The target is ribosome recycling factor from Vibrio, with the sequence: MTETTLTIPLPSLIHRIGGMQTKALKMVATQHQCELKRVRRSRNWQLQGEALHIEQFYRQCQQQSPDTLKFVINKIAPVLAQNQTLLEPLADKLQRLLREQPNLTLSELMAQTQCTVQQARQARFAVEE

The starting binder is a nanobody, numbered sequentially along its chain: QVQLQESGGGLVQAGGSLRLSCAASGNSLDEYATGWYRQAPGKEREFVAGINVFGSTNYADSVKGRFTISRDNAKNTVYLQMNSLKPEDTAVYYCAVSRNMLTKGRLSYDYWGQGTQVTVSS

All structures and binding effects described here are inferred by computation, and none has been measured.

The first trial makes the edit T103V in the binder's CDR3, and the design ranks higher. Thr103 rests against the target's Gln56, whereas valine, with a methyl in place of the hydroxyl, has no lasting partner. Elsewhere the binder's Arg99 gains a backbone hydrogen bond with target Gln31, so the benefit may come indirectly from how the loop sits. This design becomes the current lead.

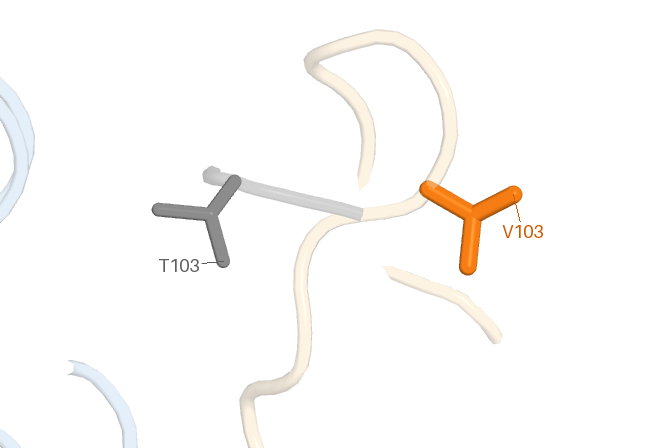
T103V is shown with the old binder laid onto the new pose, the old side chain gray and the new orange; target residues, blue in close-ups, are too distant to appear. In every panel, a dashed line is a polar contact in that particular model; only those that persist from model to model count as bonds in the text.

Trial 2 combines E31M, V53T and N100S, and ranks far lower than the current lead. In the lead, Glu31 of CDR1 and Val53 of CDR2 both lie against Met27 on a target helix, while Asn100 makes a backbone hydrogen bond with target Gln60 and another hydrogen bond with Gln64. The variant cannot be placed reliably on the target, so its contacts are unknown. Threonine adds a hydroxyl beside a greasy methionine, and serine may be too short to replace asparagine, but no single edit can be blamed.

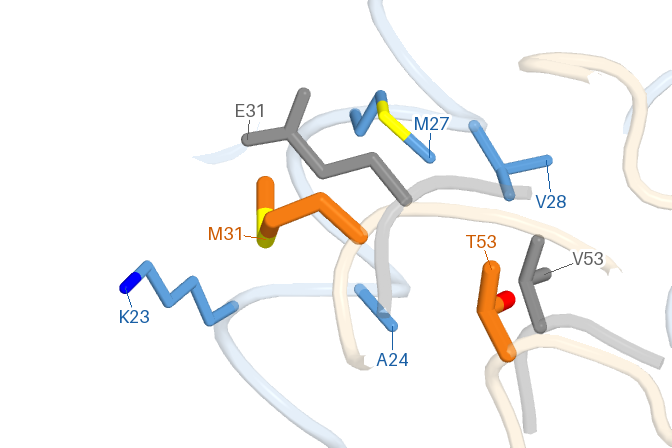
V53T and E31M are shown with target Lys23, Ala24, Met27 and Val28.

With F54L alone, trial 3 ranks far lower. The binder's Phe54, in CDR2, nestles among target Gln21, Ala24, Leu25, Val28, Gln64, Ser65 and Leu69, and makes a backbone hydrogen bond with Gln21. The leucine variant has no dependable binding geometry. Leucine is hydrophobic too, which suggests that this largely nonpolar patch also needs the size and flat face of the ring.

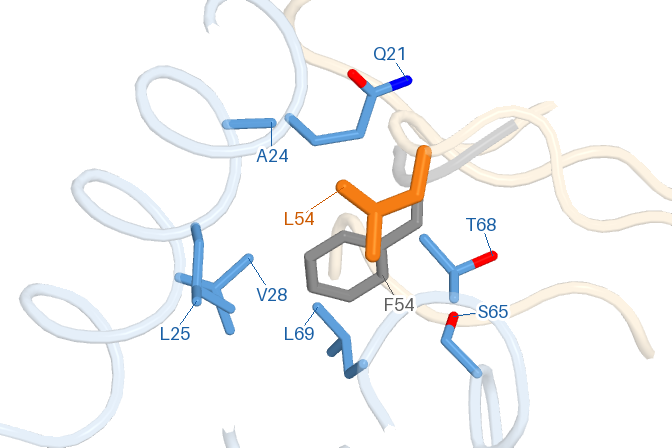
F54L appears among target residues including Gln21, Ala24, Leu25, Val28 and Leu69.

Trial 4, V53Y, ranks far lower. The binder's compact valine fits against target Met27, but with tyrosine no convincing complex emerges. A large ring probably lacks room here, directly beside the binder's Phe54.

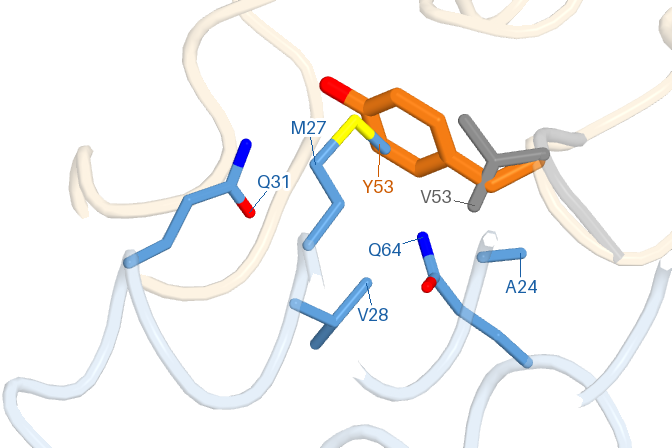
V53Y is laid onto the earlier pose beside target Ala24, Met27, Val28, Gln31 and Gln64.

E31W, F54E and L102Q come together in trial 5, and the result ranks far lower. The edits alter the binder's contact with target Met27, remove the Phe54 ring, and replace the leucine that leans on target Gln60. The new contacts cannot be determined. Burying a carboxylate near target Leu25 and Val28 is expected to be costly, though the other edits may contribute.

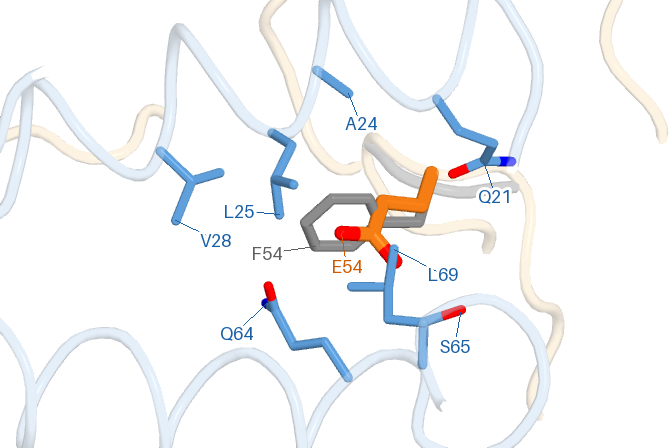
F54E is overlaid on the earlier pose, with target Ala24, Leu25, Val28 and Leu69 among its neighbours.

Trial 6 introduces N52T, L102F and L107H, and ranks far lower. In the current lead, Asn52 lies against target Gln64 and hydrogen bonds to its backbone, Leu102 meets target Gln60, and Leu107 only grazes Gln64. The variant's placement is uncertain. Threonine may fail to reach that backbone, and either new ring could crowd CDR3, but the trial does not separate these possibilities.

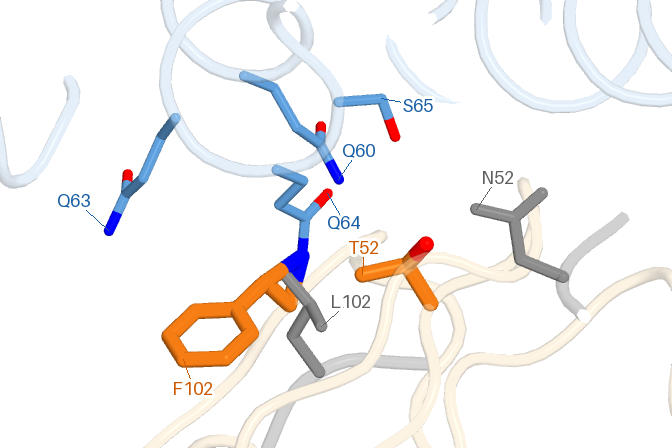
L102F and N52T are drawn with target Gln60, Gln63, Gln64 and Ser65.

In trial 7, A33D, N100V and Y109P give a design that ranks lower. Of the three binder residues replaced, only Asn100 engages the target steadily, at Gln60 and Gln64, and no trustworthy arrangement is found for the variant. Valine cannot form side-chain hydrogen bonds. The new charge or the rigid proline could also disturb the binder's loops without touching the target.

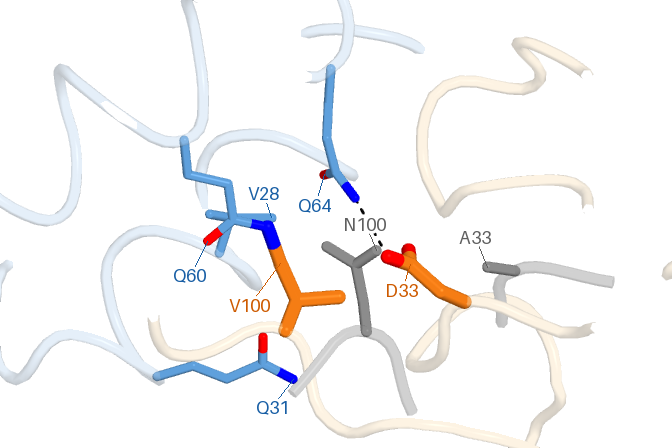
N100V and A33D appear with target Val28, Gln31, Gln60 and Gln64.

Trial 8 makes the single edit L102T, which ranks lower. The binder's leucine lies along target Gln60, while the threonine variant has no well-defined position on the target. Glutamine has a polar tip, but its methylene groups offer a nonpolar surface that the shorter, more polar threonine probably covers less well.

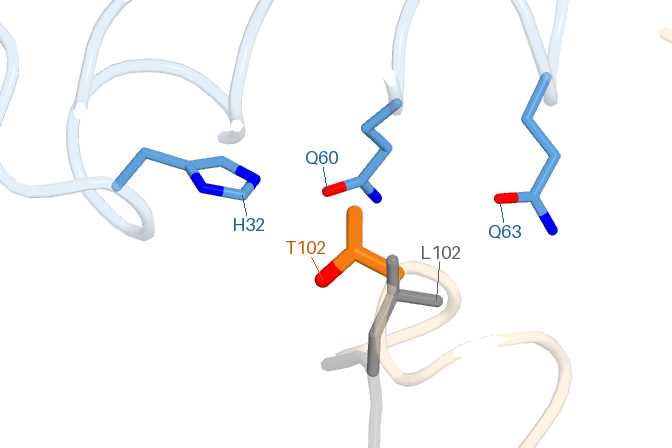
L102T is superimposed on the earlier pose near target His32, Gln60 and Gln63.

Carrying N52A, F54Y and R99T, the design in trial 9 ranks far lower. In the current lead these three residues form hydrogen bonds with target Gln64, Gln21 and Gln31, respectively; what survives in the variant is unclear. Alanine lacks the amide of Asn52, and tyrosine brings a hydroxyl that may not fit the nonpolar patch. With three simultaneous edits, tyrosine's own effect remains open.

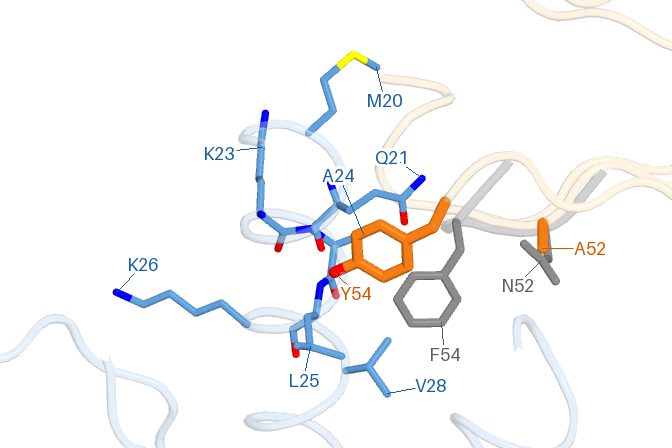
F54Y and N52A are laid onto the earlier pose, with target residues including Gln21, Ala24, Leu25 and Val28.

F54I, in trial 10, ranks far lower. The broad contact of the binder's Phe54 with target Ala24, Leu25, Val28 and their neighbours gives way to a complex that cannot be modelled with confidence. Both leucine and isoleucine have now fallen short as single edits, strengthening the inference that hydrophobicity alone is not enough here.

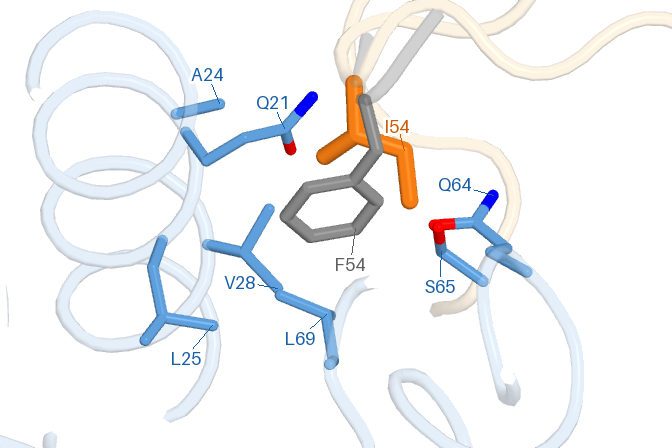
F54I is set on the earlier pose amid target Gln21, Ala24, Leu25, Val28, Gln64, Ser65 and Leu69.

Trial 11 joins N52L, N100S and L102Y, and ranks far lower. All three binder positions face target Gln60 or Gln64 in the current lead, and the variant finds no reliable fit. Replacing both asparagines plausibly dismantles the hydrogen bonding around Gln64, although the bulk of tyrosine may matter as well.

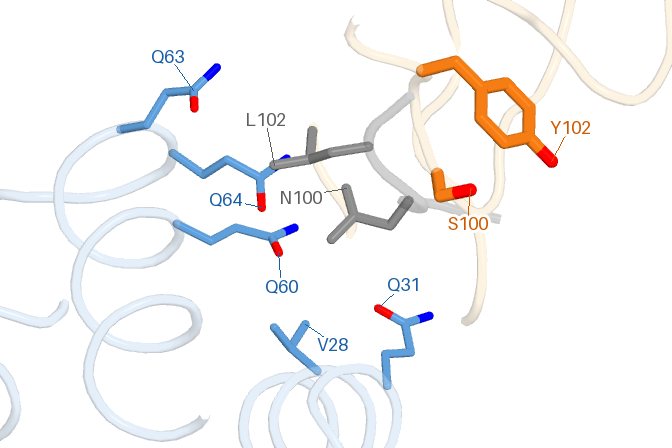
L102Y and N100S are overlaid on the earlier pose with target Val28, Gln31, Gln60, Gln63 and Gln64.

With L102A, trial 12 ranks lower. Alanine removes most of the binder side chain that meets target Gln60, and the binding geometry becomes uncertain. Together with L102T, this suggests that the position needs leucine's reach, since a small residue does worse whether polar or nonpolar.

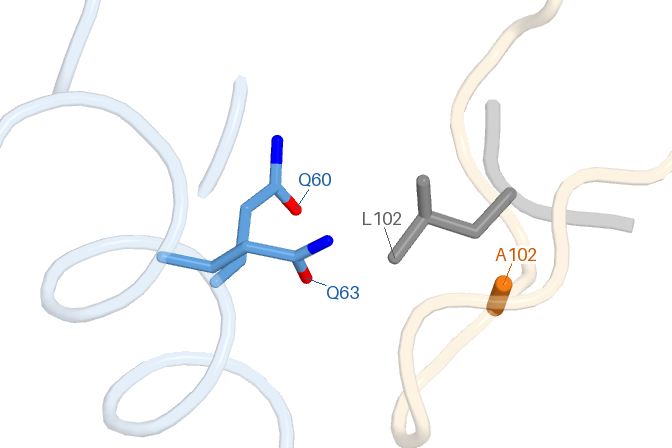
L102A is shown beside target Gln60 and Gln63.

The edit in trial 13 is L107Y, and it ranks lower. The binder's Leu107 brushes target Gln64, whereas tyrosine keeps no consistent contact, and the backbone hydrogen bond between binder Arg99 and target Gln31 disappears. A bulky residue at the margin may therefore shift other parts of CDR3.

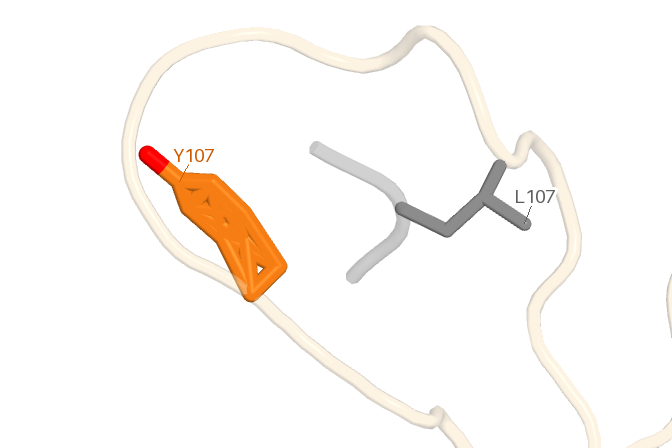
L107Y is shown with the old binder laid onto the new pose and no target residue near enough to draw.

Trial 14 brings N52R, F54S and L102K, and ranks far lower. The binder loses the amide that bonds to target Gln64, the ring on the nonpolar patch and the leucine against target Gln60, and no credible new interface is predicted. Serine would leave the patch mostly uncovered, and long cationic side chains may suit the neutral glutamines poorly, but their shares of the loss are unknown.

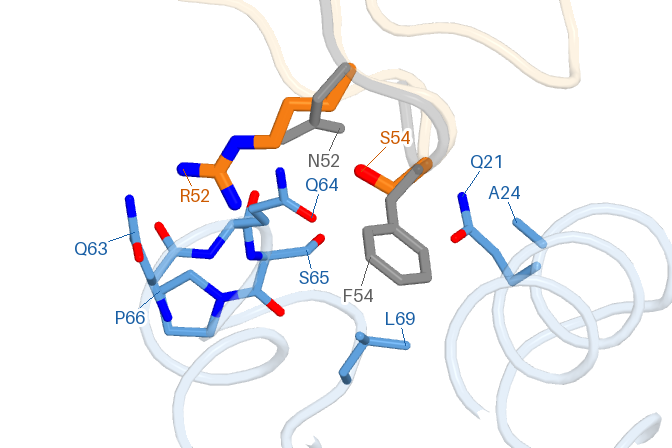
F54S and N52R are placed on the earlier pose near target residues including Gln21, Ala24, Gln64 and Ser65.

In trial 15, the combination of E31L, M101R and V103T ranks higher. Where the binder's Glu31 touches only target Met27, Leu31 also reaches Lys23 and Ala24, plausibly suiting the hydrocarbon parts of that helix face. The binder's Arg101 settles against target Gln31, whereas Met101 has no stable partner. V103T undoes the first edit, with neither residue in steady contact here, so valine is not essential in this setting. Either enlarged contact could explain the gain, and all three edits pass into the current lead.

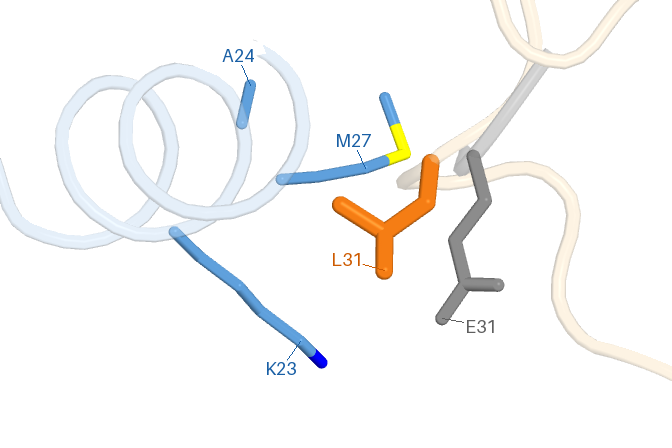
E31L is drawn with target Lys23, Ala24 and Met27.

Trial 16 pairs S98G with L107I, and the design ranks far higher. Binder position 98 has no persistent target contact before or after, and Ile107 skims target Gln64 much as leucine does. The binder's Asn52 gains close contact with Gln64 relative to the current lead, but the contacts hardly explain so large an improvement. Glycine's backbone freedom or isoleucine's branching may help CDR3 settle. Both edits are kept.

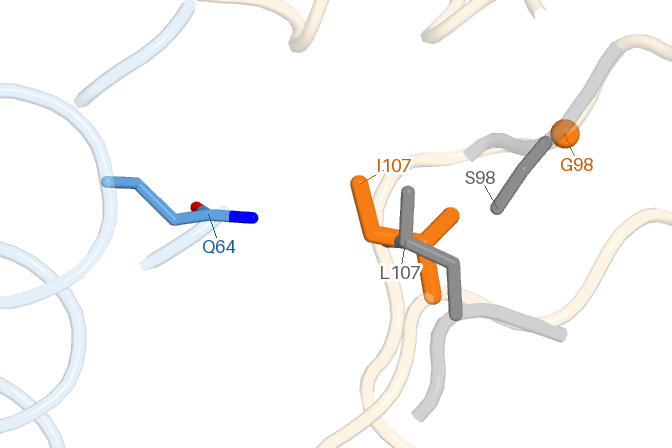
L107I and S98G are shown with target Gln64.

The best design is that of trial 16, which ranks far higher than the start and has a confidently predicted interface. It carries E31L, S98G, M101R and L107I, and its sequence is: QVQLQESGGGLVQAGGSLRLSCAASGNSLDLYATGWYRQAPGKEREFVAGINVFGSTNYADSVKGRFTISRDNAKNTVYLQMNSLKPEDTAVYYCAVGRNRLTKGRISYDYWGQGTQVTVSS

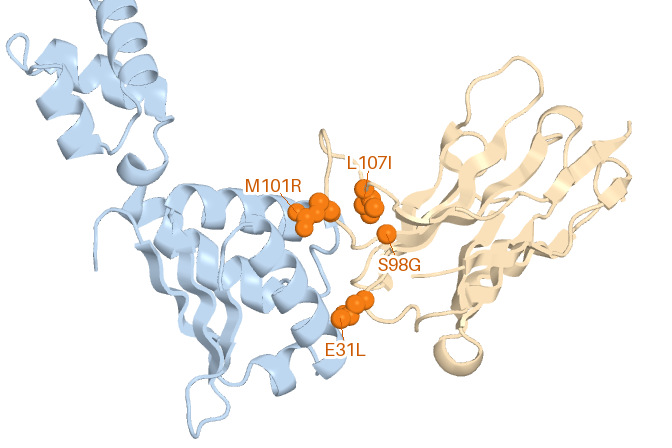
The whole final complex is shown with the target pale blue, the binder pale orange and the side chains that differ from the start as orange spheres.

Against this target, the predictions favor a binder with phenylalanine at position 54, covering the patch around target Ala24, Leu25, Val28 and Leu69. Beside it they favor a compact Val53 and a nonpolar Leu31 against target Ala24 and Met27. The polar side of the site is met by the binder's Asn52, Ser56, Asn100 and Gly105, which hydrogen bond with target Gln60, Gln63, Gln64 and Ser65, often through backbone atoms. The binder's Leu102 supplies the reach to lie along target Gln60, and its Arg99 and Arg101 engage target Gln31. Gly98 and Ile107 are favored as a pair, and the support for Leu31 and Arg101 likewise comes from a combined trial.

The clearest things to avoid in the binder, judging from the predictions for single edits, are an aliphatic substitute for Phe54, tyrosine at 53 or 107, and a short side chain at 102. Every design that replaces Asn52 or Asn100 also ranks lower, though always with other edits present, so keeping both amides is the cautious choice.